Replacements in a nanobody against a DUF4248 domain

The surface this nanobody covers is a patch of helices and adjoining loops on a DUF4248 domain-containing protein from Bacteroidales. The structures are computed, and every effect on binding comes from a model's assessment of the interface, not from measurement.

Target: MEKQTDFRIRCYGRTELAQLYNPCLTPKAAYRKLIGWIDHYPGLAVRLAELGKLPGSRSYTPAQVREIVEALGEP

Starting nanobody: QVQLVESGGGSVQAGGSLRLSCAASGRTFSTYSMAWFRQAPGKERENVAVINPSGSRTYYAESVKGRFTISRDNAKNTVYLQMNSLKPEDTAVYYCAAVEPGAYGPDNPELFGYWGQGTQVTVSS

Co-folded model of the target and the binder:
């Protein structure tokens, strides 16, 4: 029986993080789903912007990742 | 999986208070963000409040800020909605929901993967 790899707070690419949440989706589909979840969680997108998330950026900082996983749960 | 059961709904006069409870069954309740939603007849369901797993972050719809308070007791696997200064506009079915983005597949796009059956709140003038 394989052990699951522990999730770590660090910088992630946007599709890298998205595919941790949805590993069997294409990078584009996983990213669209993750963005949908972030946008539908009240206040989360605003909080990420306060932490420096720019429109169109292709990565999340460790602080941004922490906020995402505190809201959505670890992948 | 998680099962959610709301309670505490009822009828109250405008200006009154009610406290809703949502009991969760499941061993990992403390890992879920929890939310209250409401749906009035003929209207779309709307988010009322959200609370993260630790209870350290909350969000409220503008229409309820200052009147409603979401809280949780992870030892009791329960989330609460304290509703004060109730208005007739607050009349709705209130639903408890849990965030489950780990649900996998193209057929489940929803952020909130678990929902209760709802409890009716009626506020008369």
């Amino acid at each position: 029986m394989e052990k699951q790899t522990d999730f770590r707070i660090r910088c992630y690419g946007r599709t890298e993080l998205a595919q941790l949440y949805n590993p069997c989706l294409t990078p584009k589909a996983a990213y669209r789903k993750l963005i949908g979840w972030i946008d539908h969680y009240p206040g989360l997108a605003v909080r990420l912007a306060e932490l420096g998330k720019l429109p169109g950026s292709r990565s999340y900082t460790p602080a941004q990742v922490r906020e995402i996983v505190e809201a959505l749960g670890e992948p | 999986q998680v099962q959610l059961v709301e309670s505490g709904g009822g009828s109250v006069q405008a200006g009154g208070s009610l406290r809703l409870s949502c009991a969760a069954s499941g061993r990992t309740f403390s890992t879920y963000s929890m939310a209250w939603f409401r749906q009035a007849p003929g209207k779309e369901r709307e988010n009322v409040a959200v609370i993260n797993p630790s209870g350290s972050r909350t969000y409220y719809a503008e229409s309820v800020k200052g009147r409603f308070t979401i809280s949780r007791d992870n030892a009791k696997n329960t989330v609460y909605l304290q509703m004060n200064s109730l208005k007739p506009e607050d009349t709705a079915v209130y639903y408890c929901a849990a965030v489950e983005p780990g649900a996998y597949g193209p057929d489940n796009p929803e952020l909130f993967g678990y929902w209760g059956q709802g409890t009716q709140v009626t506020v008369s003038s």

Residues are numbered sequentially along each chain, not by an antibody scheme. Each mutant carries one replacement in the binder and is compared with the incumbent, the best design so far.

1. Q: Asn108 in CDR3 has no lasting contact with the target. What does Asn108Met do? A: Predicted binding is essentially unchanged, and the incumbent stays. Methionine finds no steady partner either, so the position probably contributes little.

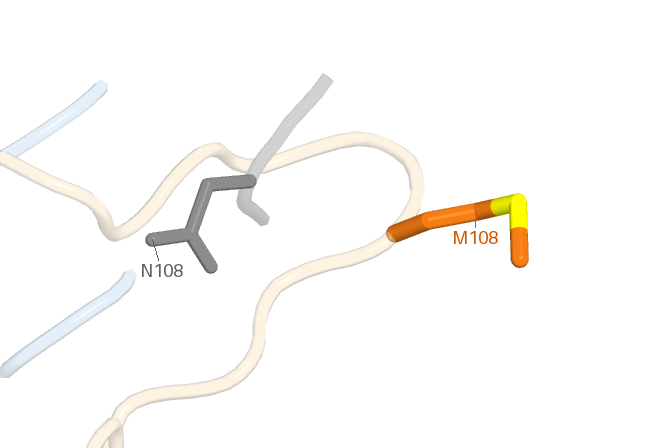
Asn108Met, overlaid with no target residue nearby; close-ups show old side chains gray, new ones orange and target residues blue. Here and below, any dashes link polar atoms that lie close in one sampled model; the text follows the consensus of the predictions, so the two can differ.

2. Q: Arg57 in CDR2 forms a salt bridge with target Glu67, near the like charge of target Arg47. How does Arg57Lys fare? A: The calculation has no clear preference, so arginine stays. Lysine bridges to both Glu67 and Glu70 but remains near Arg47. Either positive side chain appears to serve.

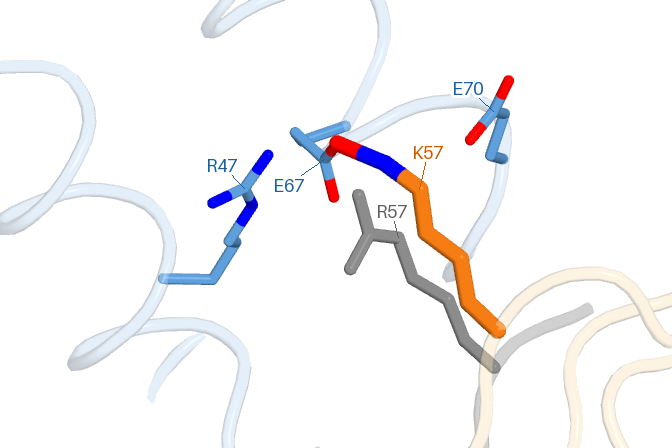
Arg57Lys with target Arg47, Glu67 and Glu70.

3. Q: Tyr104 in CDR3 only grazes target Asn22. What follows from Tyr104Trp? A: It is predicted to impair binding and is dropped. The mutant cannot be placed reliably on the target. The larger ring may be hard to accommodate, though tyrosine's faint contact does not explain the result.

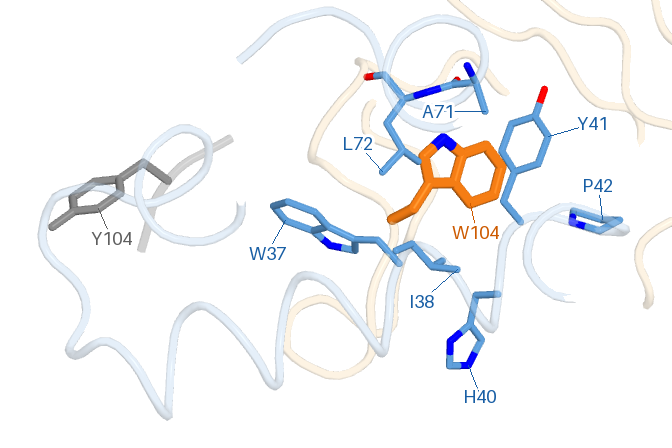
Tyr104Trp, overlaid on the earlier pose, with target Trp37, His40, Tyr41 and neighbors.

4. Q: Ser33 in CDR1 lies against target Tyr41 and hydrogen-bonds to it and to the backbone of target Ala71. What about Ser33Asn? A: This is a predicted loss, with no dependable pose, and serine stays. Asparagine can also hydrogen-bond, but its larger amide probably cannot match the hydroxyl's geometry.

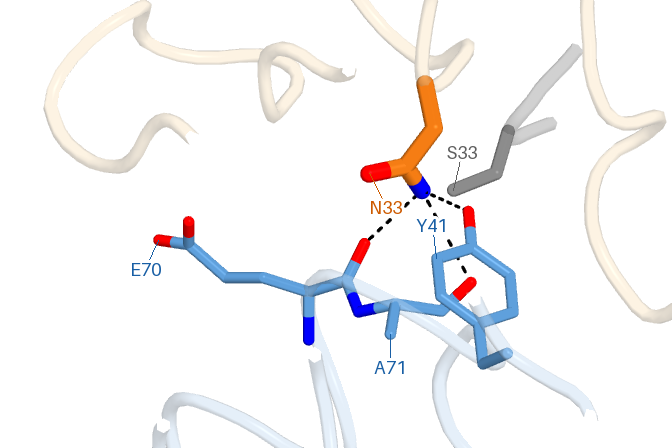
Ser33Asn with target Tyr41, Glu70 and Ala71.

5. Q: Ser33Arg changes the same partner of target Tyr41 and Ala71. What is the result? A: The calculation disfavors it, and the incumbent stands. The binder's placement is again uncertain, plausibly because a long, charged side chain lacks room here.

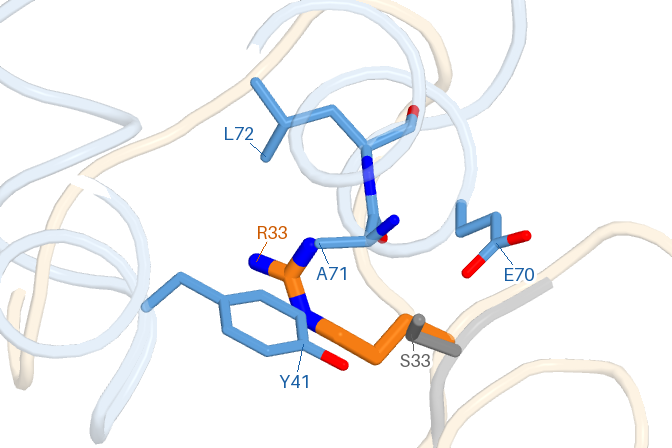
Ser33Arg, overlaid on the earlier pose, with target Tyr41, Glu70, Ala71 and Leu72.

6. Q: Leu111 in CDR3 nestles against target Trp37, His40 and Tyr41. How does Leu111Phe compare? A: Binding is predicted to suffer, so leucine is kept. No trustworthy pose emerges. Both residues are hydrophobic, which suggests that these aromatic target residues accommodate a branched chain better than a rigid ring.

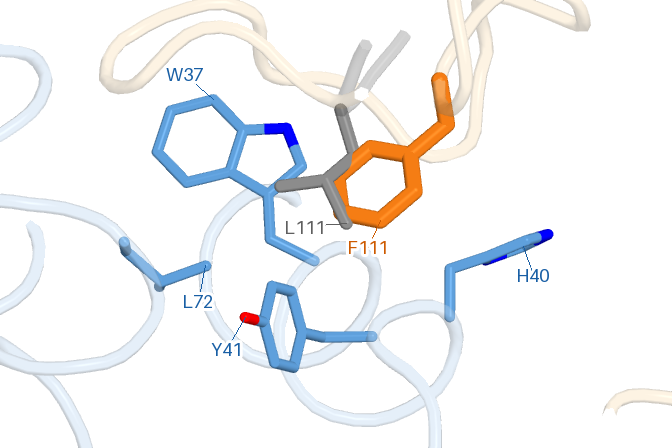
Leu111Phe with target Trp37, His40, Tyr41 and Leu72.

7. Q: Pro53 in CDR2 just brushes target Glu70. What does Pro53Trp do? A: It is predicted to improve binding and becomes the incumbent. Trp53 rests on Glu70 and hydrogen-bonds to the target backbone at Val69 and Glu70, while binder Ser54 gains a hydrogen bond to Glu70. Proline has no hydrogen-bond donor, so replacing it likely lets the loop engage this helix end.

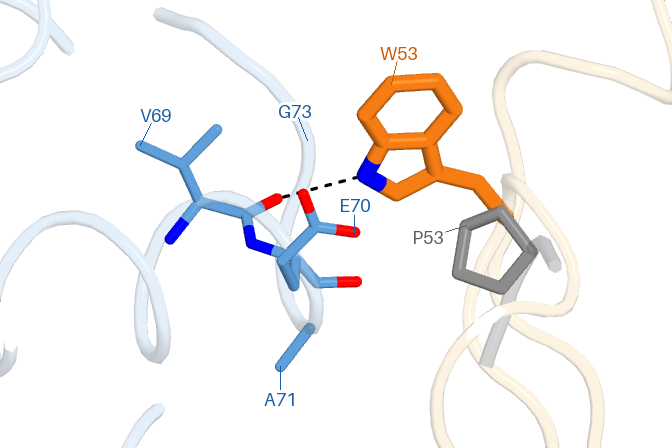
Pro53Trp with target Val69, Glu70, Ala71 and Gly73.

8. Q: Ile51 in CDR2 makes only marginal contact with target Tyr41. What comes of Ile51Arg? A: It is disfavored by the calculation and set aside. Arginine's contact with Tyr41 is equally faint, so the contacts offer no explanation. This position usually faces a nanobody's core, where a charge could unsettle the loop.

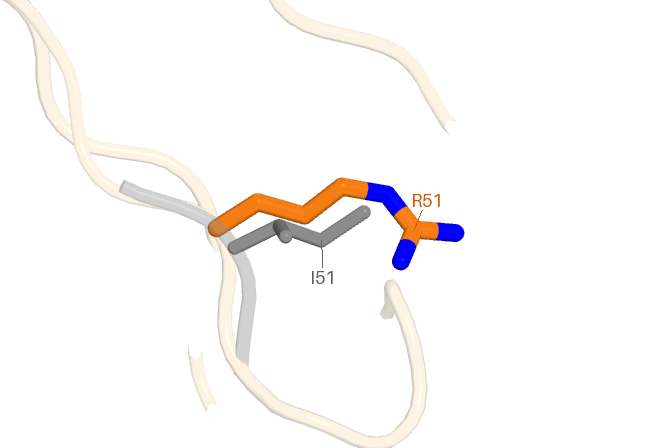
Ile51Arg, with no target residue close enough to draw.

9. Q: Trp53 lies on target Glu70 and bonds to the backbone of Val69 and Glu70. How does Trp53Ser fare? A: It brings a predicted gain and takes over as incumbent. Ser53 bonds to the Glu70 backbone, including through its own main chain, and binder Ser33 now reaches that backbone too. Binder Asn52 loses its bond there, and binder Pro101 leaves target Trp37. Main-chain pairing may be worth more than the bulky ring.

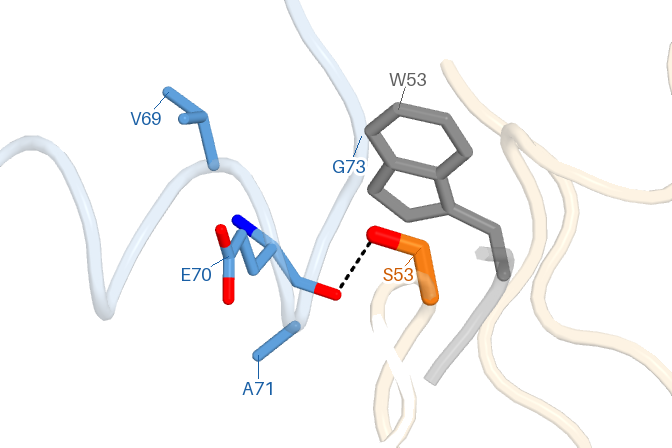
Trp53Ser with target Val69, Glu70, Ala71 and Gly73.

10. Q: Ser33 now hydrogen-bonds to target Tyr41 and the backbone of both Glu70 and Ala71. What happens with Ser33Leu? A: The predicted loss is large, and serine remains. The model cannot settle on a pose. Leucine adds bulk and has no side-chain group able to make those bonds, and both probably count against it.

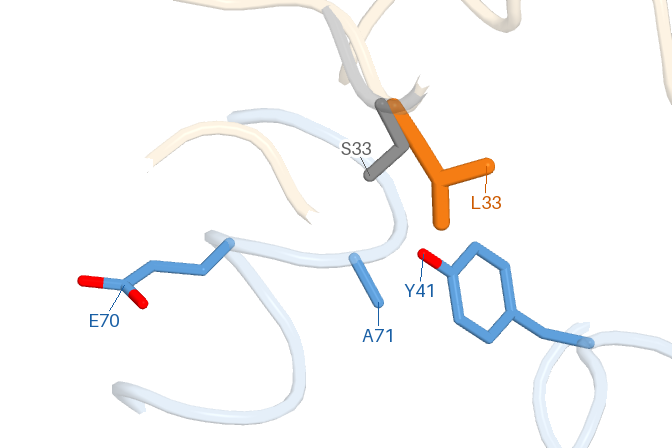
Ser33Leu, overlaid on the earlier pose, with target Tyr41, Glu70 and Ala71.

11. Q: Ser33Val puts a shorter hydrophobic residue where serine meets target Tyr41, Glu70 and Ala71. How is it judged? A: It is strongly disfavored by the calculation, lacks a reliable pose and is discarded. Taken together, the asparagine, arginine, leucine and valine mutants suggest that this site needs both small size and a hydroxyl.

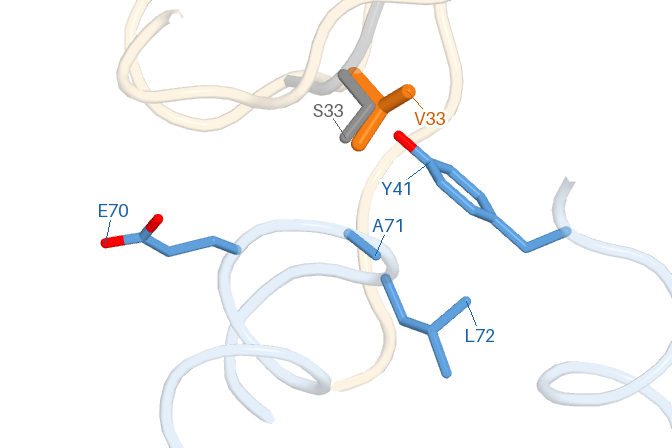
Ser33Val, overlaid on the earlier pose, with target Tyr41, Glu70, Ala71 and Leu72.

12. Q: Gly105 in CDR3 skims target Lys33 and Trp37. What is the effect of Gly105Lys? A: It is predicted to impair binding severely, so glycine stays. No credible placement is found. Lysine might crowd Trp37, repel Lys33 or disturb a loop shape that depends on glycine; this mutant cannot separate those causes.

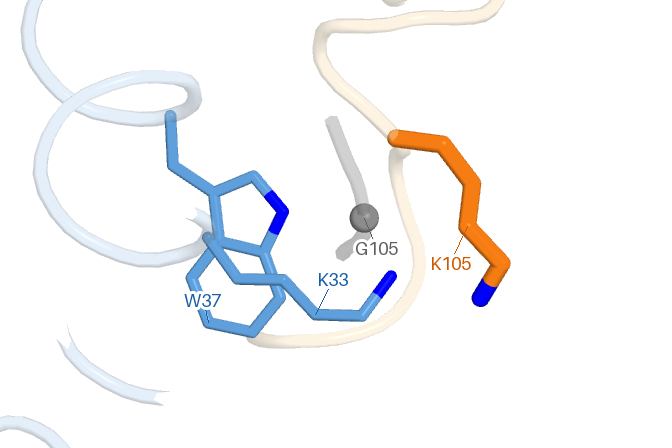
Gly105Lys with target Lys33 and Trp37.

13. Q: Tyr59 in CDR2 covers target Tyr41, Pro42 and Gly43. What does Tyr59Ser do? A: The result is a predicted loss, and tyrosine is retained. Serine reaches only Pro42, although binder Pro101 regains target Trp37. The broad ring probably covers this target loop in a way serine cannot.

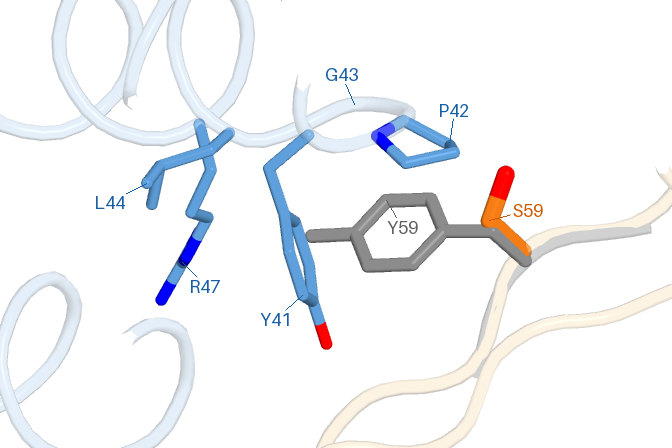
Tyr59Ser with target Tyr41, Pro42, Gly43, Leu44 and Arg47.

14. Q: Ser53 hydrogen-bonds to the backbone of target Glu70. How does Ser53Arg compare? A: The calculation favors it, making it the incumbent. Arg53 keeps the main-chain pairing, bonds to the target's Val69 backbone and lies along Glu70 and Gly73. Elsewhere in the binder, Ser54 adds a main-chain bond to Glu70 and Pro101 meets target Trp37, while Asn52 and Ser56 lose bonds to Glu70 and Tyr104 leaves Trp37. Arginine seems to combine tryptophan's reach with serine's pairing.

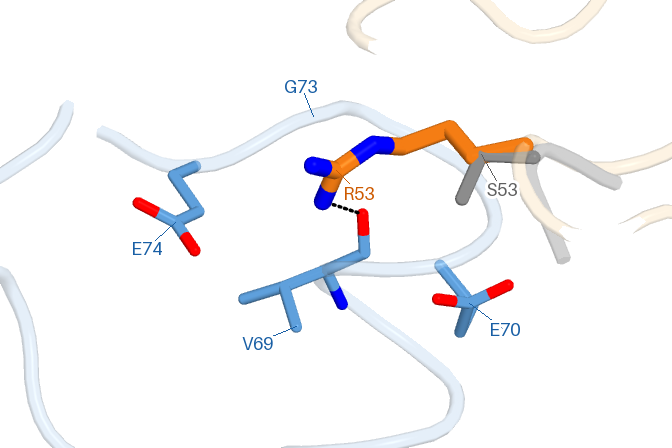
Ser53Arg with target Val69, Glu70, Gly73 and Glu74.

15. Q: Ser54 in CDR2 hydrogen-bonds to target Glu70 through both main chain and side chain. What follows from Ser54Pro? A: The change is predicted to be about neutral and is not adopted. Proline simply rests against Glu70, and binder Asn52 loses contact with that residue. The lost bonds may be worth little, or a stiffer loop may compensate.

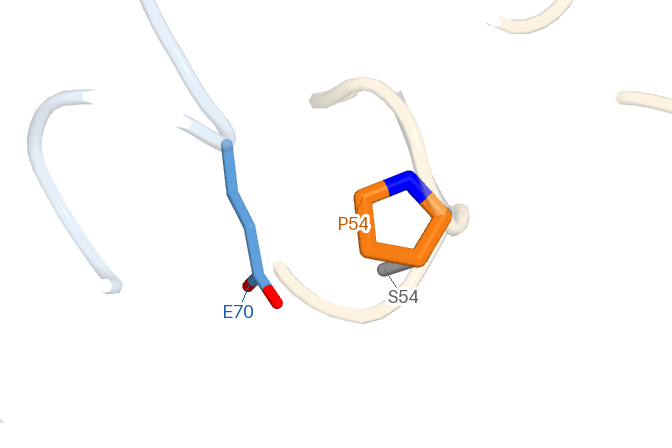
Ser54Pro with target Glu70.

16. Q: Arg53 bonds to the target backbone at Val69 and Glu70 and touches Gly73. What does Arg53Lys do? A: Lysine is predicted to impair binding, so arginine stays. The main-chain pairing and contact with Glu70 survive, but the Val69 bond and Gly73 contact disappear. Positive charge alone seems insufficient; arginine's flat, hydrogen-bonding tip likely matters.

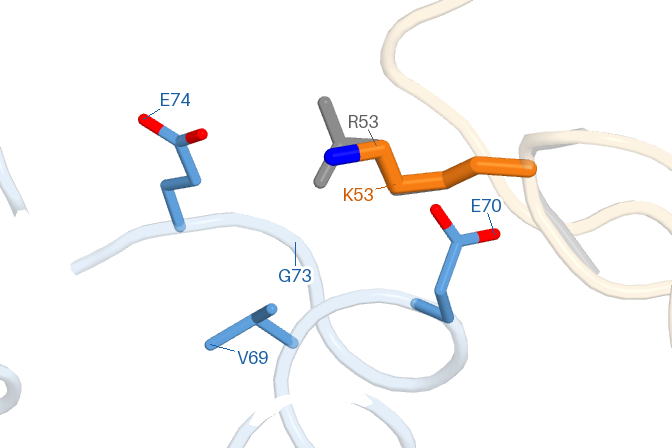
Arg53Lys with target Val69, Glu70, Gly73 and Glu74.

17. Q: Pro101 in CDR3 sits against target Trp37 and Leu72. How does Pro101Met fare? A: It is disfavored by the calculation and not kept. Methionine touches target Tyr21 instead, while binder Tyr104 regains Trp37. Proline's compact ring probably fits the hydrophobic site better and may steady the loop.

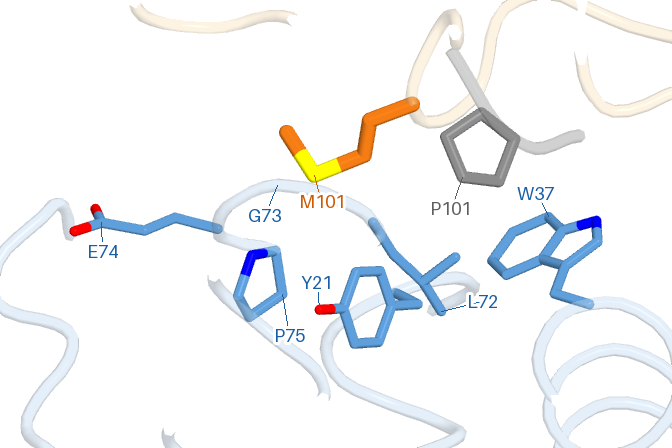
Pro101Met with target Tyr21, Trp37, Leu72 and neighbors.

The best design overall is mutant 14. It differs from the start only by Pro53Arg, reached through tryptophan and serine, yet it is predicted to bind far better, with a confidently modelled interface.

Final nanobody: QVQLVESGGGSVQAGGSLRLSCAASGRTFSTYSMAWFRQAPGKERENVAVINRSGSRTYYAESVKGRFTISRDNAKNTVYLQMNSLKPEDTAVYYCAAVEPGAYGPDNPELFGYWGQGTQVTVSS

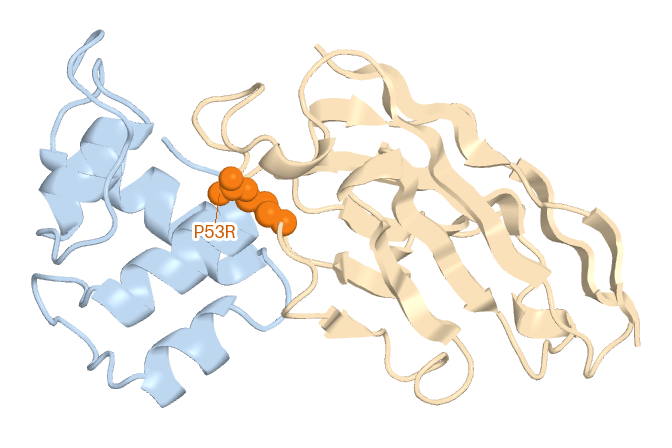
The final complex, target pale blue and binder pale orange, with the changed side chain as orange spheres.

What does this target want from a binder? Around target Val69 to Gly73, the predictions favor hydrogen bonds to the backbone, best supplied among the residues tried by arginine at binder position 53. They favor a small hydroxyl at binder position 33, linking that stretch to target Tyr41. Arginine and lysine serve about equally at binder position 57, opposite target Glu67, and position 54 tolerates proline.

On the target's Trp37, His40, Tyr41, Pro42 and Leu72, the predictions favor fitted nonpolar contact: compact Pro101, branched Leu111 and the broad ring of Tyr59. Binder Val50, Val99 and Pro109 also touch this surface, and the Pro106 backbone bonds to target Lys33, but these positions are untested.

The predictions argue most strongly against hydrophobic replacements for binder Ser33 and against lysine at Gly105. They also disfavor larger polar residues at 33, arginine at 51, a return to proline or a switch to lysine at 53, serine at 59, and extra bulk at 101, 104 or 111.